# Sequence edits in an antibody Fv designed against human PPT2

The target is human lysosomal thioesterase PPT2: SYKPVIVVHGLFDSSYSFRHLLEYINETHPGTVVTVLDLFDGRESLRPLWEQVQGFREAVVPIMAKAPQGVHLICYSQGGLVCRALLSVMDDHNVDSFISLSSPQMGQYGDTDYLKWLFPTSMRSNLYRICYSPWGQEFSICNYWHDPHHDDLYLNASSFLALINGERDHPNATVWRKNFLRVGHLVLIGGPDDGVITPWQSSFFGFYDANETVLEMEEQLVYLRDSFGLKTLLARGAIVRCPMAGISHTAWHSNRTLYETCIEPWLS

The starting Fv, with heavy (HC) and light (LC) chains each numbered sequentially: VH: QVQLVQSGAEVKKPGSSVKVSCKASGGTFSSYAISWVRQAPGQGLEYLGYIIPIFGTANYNEKFKGRVTITADKSTSTAYMELSSLRSEDTAVYYCARVGYDSRGYEPFDYWGQGTMVTVSS VL: DVVMTQSPLSLPVTLGQPASISCRSSQSLVYSDGNTYLYWFQQRPGQSPRRLIYKVSNRDSGVPDRFSGSGSGTDFTLKISRVEAEDVGVYYCMQGTYWPYTFGQGTKLEIK

In silico complex, binder last:
Amino acid sequence: SYKPVIVVHGLFDSSYSFRHLLEYINETHPGTVVTVLDLFDGRESLRPLWEQVQGFREAVVPIMAKAPQGVHLICYSQGGLVCRALLSVMDDHNVDSFISLSSPQMGQYGDTDYLKWLFPTSMRSNLYRICYSPWGQEFSICNYWHDPHHDDLYLNASSFLALINGERDHPNATVWRKNFLRVGHLVLIGGPDDGVITPWQSSFFGFYDANETVLEMEEQLVYLRDSFGLKTLLARGAIVRCPMAGISHTAWHSNRTLYETCIEPWLS
Amino acid sequence: QVQLVQSGAEVKKPGSSVKVSCKASGGTFSSYAISWVRQAPGQGLEYLGYIIPIFGTANYNEKFKGRVTITADKSTSTAYMELSSLRSEDTAVYYCARVGYDSRGYEPFDYWGQGTMVTVSS
Amino acid sequence: DVVMTQSPLSLPVTLGQPASISCRSSQSLVYSDGNTYLYWFQQRPGQSPRRLIYKVSNRDSGVPDRFSGSGSGTDFTLKISRVEAEDVGVYYCMQGTYWPYTFGQGTKLEIK
């Protein structure tokens, strides 16, 4: 039989968004137990990411305990950051495939659909002012906001992303790296037509330098220093990169071709 | 000139609700936080919560969670604080205050509203 | 919650004399960015609070230079070098490092 699948949603999202993904899994992997976690829905997805990690941890423990052969994670958008932190803080996780579905793994420097609706002129150049403050860090968007023109503020003020990426010293960094490295496969999914994740290469651990030129994963300091295990995973052949053009941010979990190409092979 | 103008004084019965408004002018409403702080007669200051209008949601002091709702209407540059299930100990002056930025950087509570007296009596 | 403890709670002062108000936090207020989000407010009788000092020691514009803030970690002080009649009111410290942000109890400054 197939390993259970746990699904974690993104910003302003809920478990309902994954109904098509559930259909695809049922068709290709009949009998698979799929749990779409119904936590921090809608506006609750703006709560601090460490709070979300704690809540999701409590929810996944019994699922993992019932599946000693392992589980798979499919984590969408902001949910991919929650899942990566989860894998770092859990010394007893049994995740085989961690499938990161268009997640801002190296951060976000672009307006969300929500921000574009409220502020048609670009807000990305000014958001650092509130985000890199205690008031702003109480909201999830600010926990992974990464302004390449204020990298010193990001490195010092980020309460989440700079820590789980090993960009700022933390007493648990060695343990977090060890825990994350227990994953069997890291499957990175995203594409140039996403329209929300900015740069879209953040889903593949790429990000802007100070000139807004994208440096790919292997050019990033966190990779070169192997801060949380990316270089080790790549050397093991455990990182799968699955870019796909023509998919908008809200369509990743409802595109059959994307599922068949990028997700299905990893649901053993 | 940044100004925060609050709605007028209210007298309420226990068990009812009150909604206080805070209209901002002279600045960028959506890019700063609007905080709500109260002061019971002869007492100190107590933080209820704040909203960052660009995110459209509020952060609440746990003491008041479940009774307080803070919202913002970007089109009118107005923040609102609603307190439900009123008790006599909710009698206080309610202030809104800005947490924003200027040429000196990020600066909390640089502007305060004039205060709104809410009296809860039977 | 971070507890902010002010001392004294009542401060009668002779005009022209110095005044000093202490504020102690239950834990360090140094944020991960290296800043200390400690603020001082003045509330004159019948008025809204007014910010005097931001981030420990920075005087707000329009605040007389007789007001100064100092301190680090958990211990902070507001000083008035020469108290004037207009300084009557209640002074509050506030921490903005850890949500929920909290105020001291207030120090009522009075002229003897």

All structures and binding effects described here are computed predictions, not measurements.

1. With isoleucine in place of HC Tyr50, alanine in place of HC Tyr106 and tryptophan in place of LC Tyr101, predicted affinity falls relative to the starting design, which remains the parent sequence. All three tyrosines lie against target Trp135. HC Ile50 makes no lasting contact, HC Ala106 no longer reaches target Ile130 or Ser133, and LC Trp101 lacks the tyrosine's hydrogen bonds to the backbone of target Pro134 and Trp135. The bond from framework HC Tyr47 to target Trp135 also goes. Disrupting this aromatic cluster probably explains the result, though no edit is isolated.

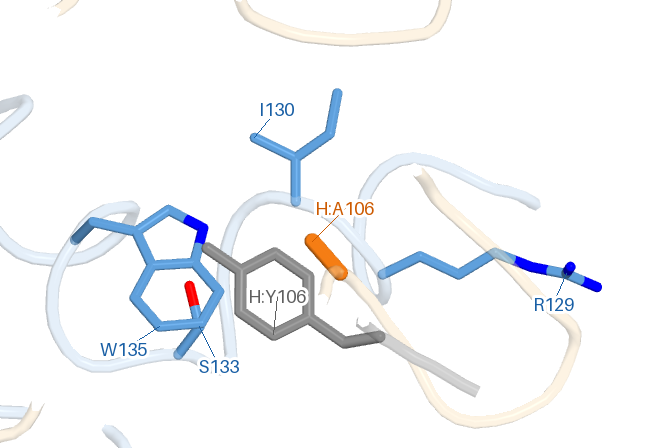
Alanine in place of HC Tyr106, with the old side chain in gray, the new one in orange and target Arg129, Ile130, Ser133 and Trp135 in blue. Throughout, dashed lines are the polar contacts of just the one model drawn; the text goes by what most predictions agree on, which may be fewer bonds.

2. This mutant has valine in place of HC Ala33, tyrosine in place of HC Arg104 and histidine in place of LC Tyr98, and the modelled interface deteriorates. HC Val33, in CDR-H1, gains a contact with target Trp135, while the other two positions stay out of steady contact. Elsewhere, the HC Phe55 backbone loses its hydrogen bond to target Arg43, and LC Tyr101 no longer rests against target Pro134. The added bulk may crowd an already filled site. No edit is kept.

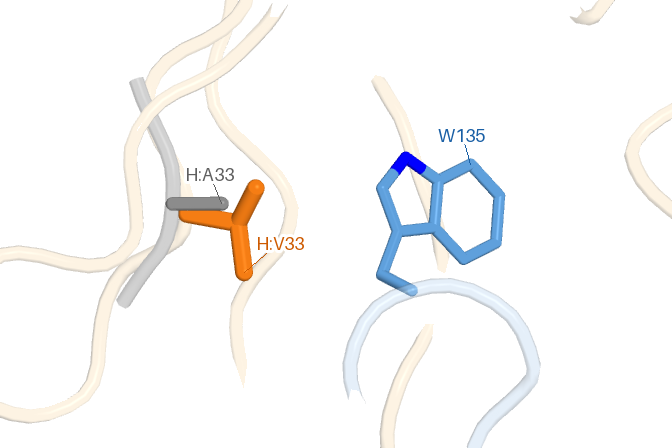
Valine in place of HC Ala33, with target Trp135.

3. CDR-L3 receives histidine in place of LC Tyr98, tyrosine in place of LC Trp99 and tryptophan in place of LC Tyr101. Predicted affinity falls, and the parent sequence stands. LC position 98 remains free, and LC Tyr99 preserves the contact with target Glu138. As in mutant 1, LC Trp101 gives up the bonds to the target backbone, and HC Tyr47 loses its bond to target Trp135. The recurrence suggests that an indole ring is too large at LC position 101.

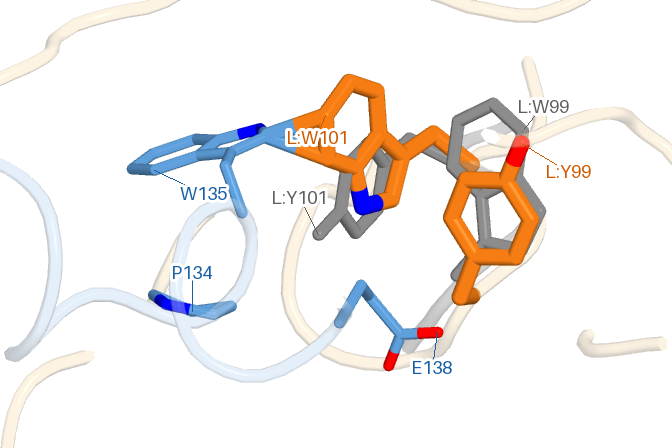
Tryptophan in place of LC Tyr101 and tyrosine in place of LC Trp99, with target Pro134, Trp135 and Glu138.

4. Tyrosine in place of HC Glu107 and histidine in place of LC Tyr98 leave predicted affinity essentially unchanged. Neither CDR3 position holds the target before or after, and neither edit is kept. The contacts lost in mutant 2 are lost here too, so they are unlikely to account for that earlier decline by themselves.

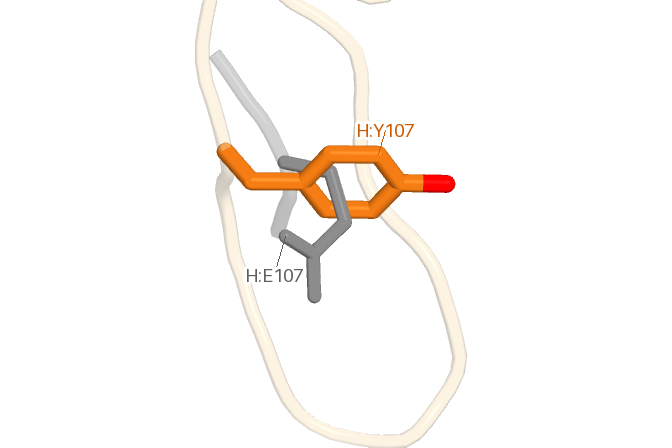
Tyrosine in place of HC Glu107, with no target residue near enough to be drawn.

5. With aspartate in place of HC Val99 and histidine in place of LC Tyr98, the modelled interface is about as good as before. The CDR-H3 valine lies against target Trp135, whereas aspartate only grazes it and target Ile130. HC Tyr47 loses its bond to target Trp135, but gains such as a hydrogen bond from HC Tyr101 to target Tyr128 may compensate. The valine's contact appears dispensable. The parent sequence is retained.

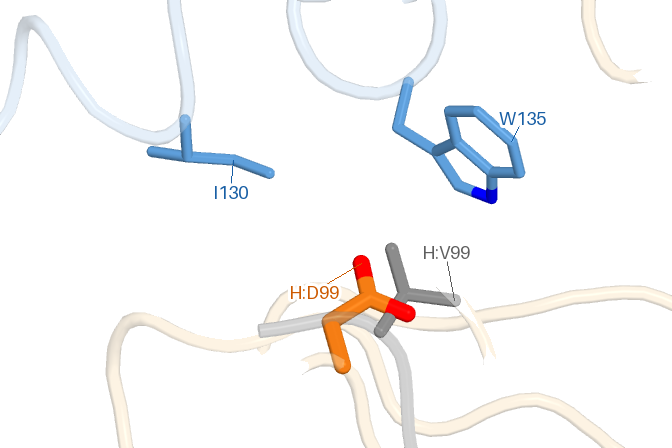
Aspartate in place of HC Val99, with target Ile130 and Trp135.

6. This mutant has glycine in place of HC Val99, tyrosine in place of HC Arg104 and histidine in place of LC Tyr98. The modelled interface improves, and the mutant becomes the parent sequence. The contacts do not explain the gain: glycine gives up the contact with target Trp135, HC Tyr104 only brushes target Leu153, and LC His98 stays free. The latter two edits also occur in mutant 2, which hints that glycine helps, perhaps by giving CDR-H3 room or flexibility. That mutant also carries HC Val33, however, so the comparison is inconclusive.

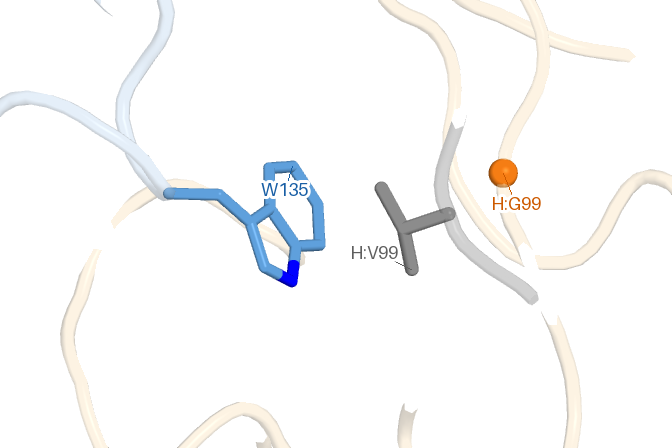
Glycine in place of HC Val99, with target Trp135.

7. With threonine in place of HC Ala58, glutamine in place of LC His98 and phenylalanine in place of LC Tyr101, predicted affinity falls. HC position 58 stays at the margin of target Phe139, and LC position 98 remains unengaged. Lacking a hydroxyl, LC Phe101 loses the bond to the backbone of target Pro134, although its ring meets both that proline and target Trp135. HC Phe55 also parts from target Ile141, and LC Tyr39 from target Trp135. The cost cannot be assigned to one edit, and all are dropped.

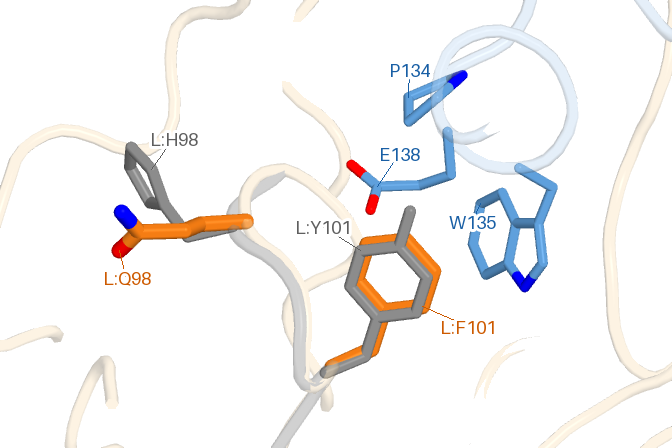
Phenylalanine in place of LC Tyr101 and glutamine in place of LC His98, with target Pro134, Trp135 and Glu138.

8. Valine in place of HC Gly99 is paired with threonine in place of LC Trp99, and the modelled interface deteriorates sharply. Valine regains its contact with target Trp135, but the small threonine scarcely reaches target Glu138, which the broad tryptophan ring covers in the parent sequence. LC Tyr101 also loses its bond to the backbone of target Pro134. Both the missing ring and the restored valine may contribute. Neither edit is kept.

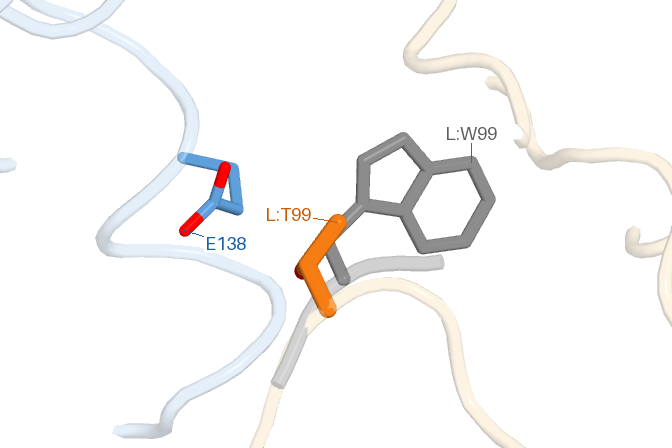
Threonine in place of LC Trp99, with target Glu138.

9. With arginine in place of HC Asn59, serine in place of HC Gly100 and phenylalanine in place of LC Tyr101, predicted affinity rises, and all three edits enter the parent sequence. In CDR-H2, the asparagine's hydrogen bond to target Arg47 gives way to salt bridges with target Glu51 and Glu138 and a contact with target Pro48. These plausibly outweigh repulsion from target Arg47, although the arginine is not tested alone. HC Ser100 makes no stable contact, and LC Ser32 regains a bond to the backbone of target Asn156. LC Phe101 behaves as in mutant 7, so the hydroxyl there is not essential.

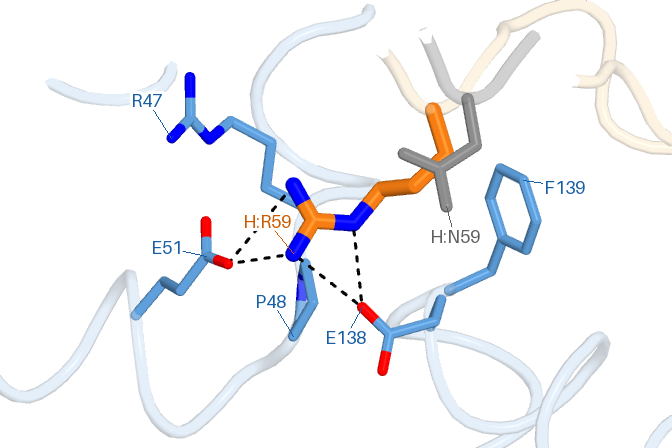
Arginine in place of HC Asn59, with target Arg47, Pro48, Glu51, Glu138 and Phe139.

10. This mutant has aspartate in place of HC Ser31, threonine in place of HC Tyr104 and threonine in place of LC His98. The modelled interface improves slightly, and the edits are carried forward. The CDR-H1 serine only skims target Met123 and Ile130, whereas aspartate forms a salt bridge with target Arg129. Neither threonine engages the target. The charge pair is the likeliest benefit, perhaps partly offset by a lost hydrogen bond between the HC Asp102 backbone and the same arginine.

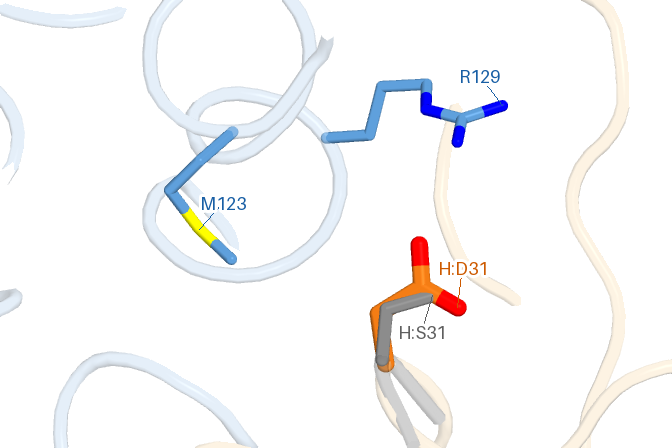
Aspartate in place of HC Ser31, with target Met123 and Arg129.

11. Tryptophan in place of HC Tyr50 is the only edit, and predicted affinity falls. The larger CDR-H2 ring still meets target Trp135 and Phe139 and adds target Glu138, but the hydrogen bond to the backbone of target Trp135 disappears, as does the bond from HC Tyr47. Extra ring surface apparently cannot replace the fit and hydroxyl of tyrosine, which is retained.

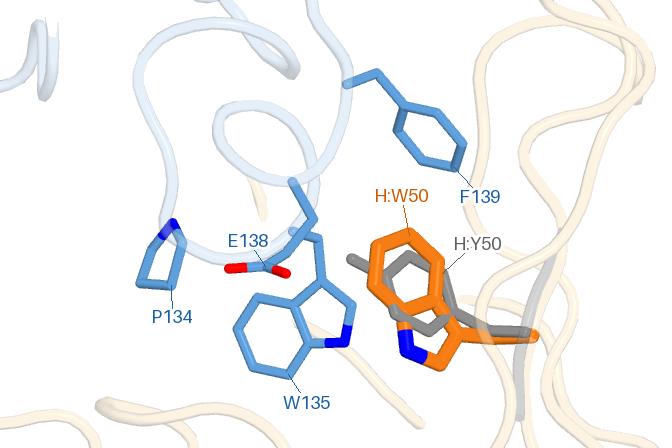
Tryptophan in place of HC Tyr50, with target Pro134, Trp135, Glu138 and Phe139.

12. With alanine in place of HC Thr57 and glutamine in place of HC Glu62, predicted affinity holds roughly level. In CDR-H2, alanine loses target Arg43 but keeps the nonpolar contacts with target Leu46 and Phe139. The framework glutamine forfeits only a glancing contact with target Arg47. Both losses seem minor, and the parent sequence stands.

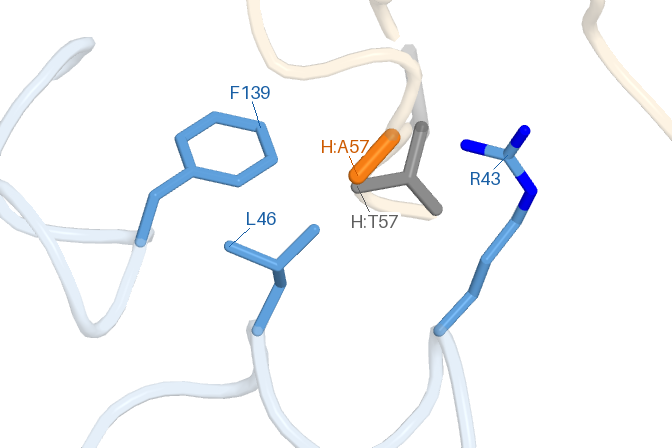
Alanine in place of HC Thr57, with target Arg43, Leu46 and Phe139.

13. Glutamine in place of HC Thr57 and lysine in place of LC Thr98 make no appreciable difference to predicted affinity. Glutamine keeps the threonine's contacts and adds a hydrogen bond to the backbone of target Arg43, while lysine finds no partner. The new bond may do little more than replace bonds to water. Neither edit is kept.

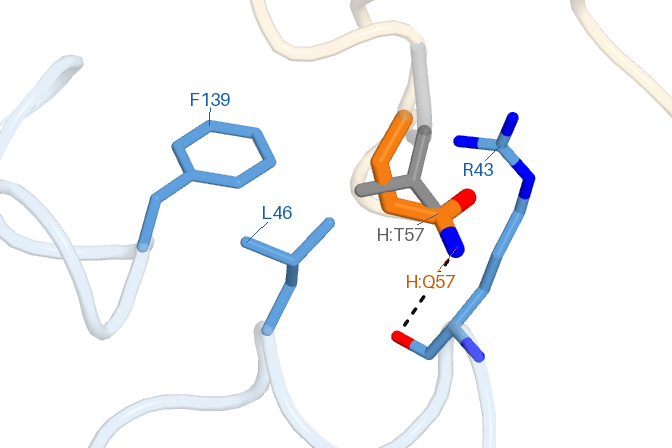
Glutamine in place of HC Thr57, with target Arg43, Leu46 and Phe139.

14. With glutamine in place of LC Tyr31, the modelled interface neither improves nor deteriorates noticeably. The CDR-L1 tyrosine rests on target Pro134, which glutamine hardly reaches. LC Tyr37 and LC Phe101 still cover that proline, which may make this ring redundant. The parent sequence is retained.

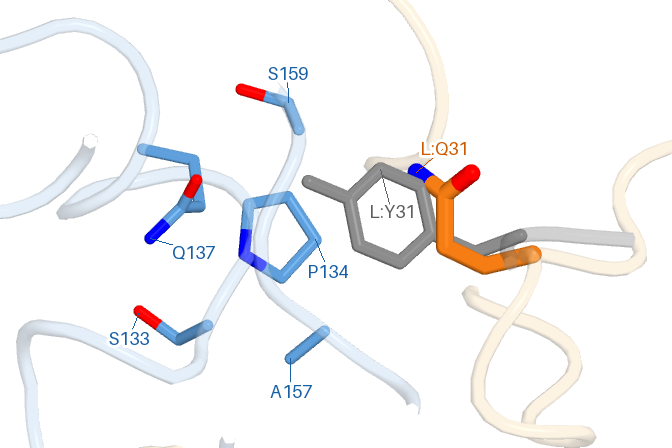
Glutamine in place of LC Tyr31, with target Ser133, Pro134, Gln137, Ala157 and Ser159.

15. This mutant has methionine in place of HC Asp31 and lysine in place of LC Thr98, and predicted affinity is little changed. Methionine trades the salt bridge with target Arg129 for packing against target Met123, Asn126 and Leu127, and lysine again has no partner. The two ways of using HC position 31 appear about equal, and the edits are not adopted.

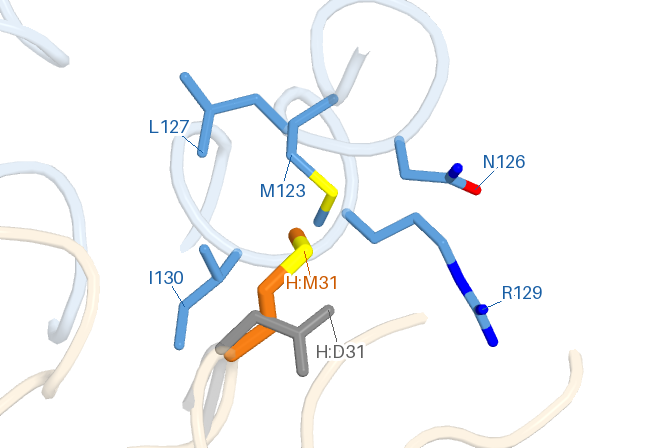
Methionine in place of HC Asp31, with target Met123, Asn126, Leu127, Arg129 and Ile130.

The best design overall is mutant 10: VH: QVQLVQSGAEVKKPGSSVKVSCKASGGTFSDYAISWVRQAPGQGLEYLGYIIPIFGTARYNEKFKGRVTITADKSTSTAYMELSSLRSEDTAVYYCARGSYDSTGYEPFDYWGQGTMVTVSS VL: DVVMTQSPLSLPVTLGQPASISCRSSQSLVYSDGNTYLYWFQQRPGQSPRRLIYKVSNRDSGVPDRFSGSGSGTDFTLKISRVEAEDVGVYYCMQGTTWPFTFGQGTKLEIK

It differs from the start by HC Asp31, Arg59, Gly99, Ser100 and Thr104, and by LC Thr98 and Phe101. Its predicted affinity is far higher, and its interface is modelled with confidence.

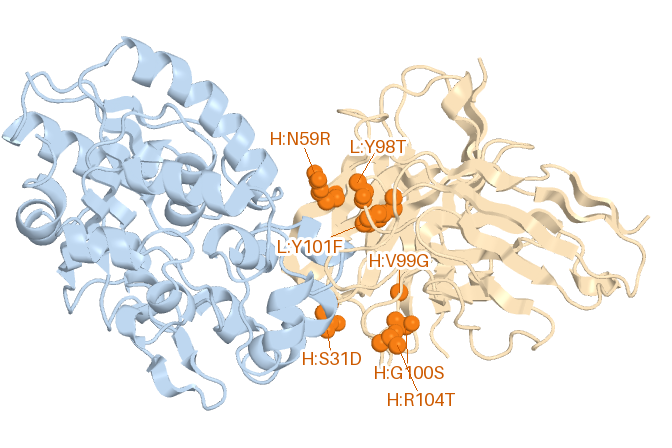
The whole final complex, with the target in pale blue, the binder in pale orange and side chains that differ from the start as orange spheres.

The predictions favor a close-fitting, largely aromatic enclosure around target Pro134, Trp135 and Phe139. It draws on tyrosines at HC positions 47, 50 and 106 and phenylalanine or tyrosine at LC position 101, with LC Trp99 against neighboring target Glu138. Of these, only HC Tyr50 is supported by an isolated edit. HC Ile52, Ile54 and Phe55 cover the adjoining hydrophobic surface, though they are never varied.

Around this core, the predictions favor arginine at HC position 59, facing target Glu51 and Glu138, and either aspartate or methionine at HC position 31. Glycine at HC position 99 also accompanies a gain. These preferences are inferred from combined edits. HC position 57 and LC positions 31 and 98 appear tolerant and offer little predicted benefit.

The models disfavor tryptophan at HC position 50 and, less certainly, tryptophan at LC position 101, valine at HC position 33, and the removal of rings at HC positions 50 and 106 or LC position 99. Near target Trp135, fit appears to matter more than added contact.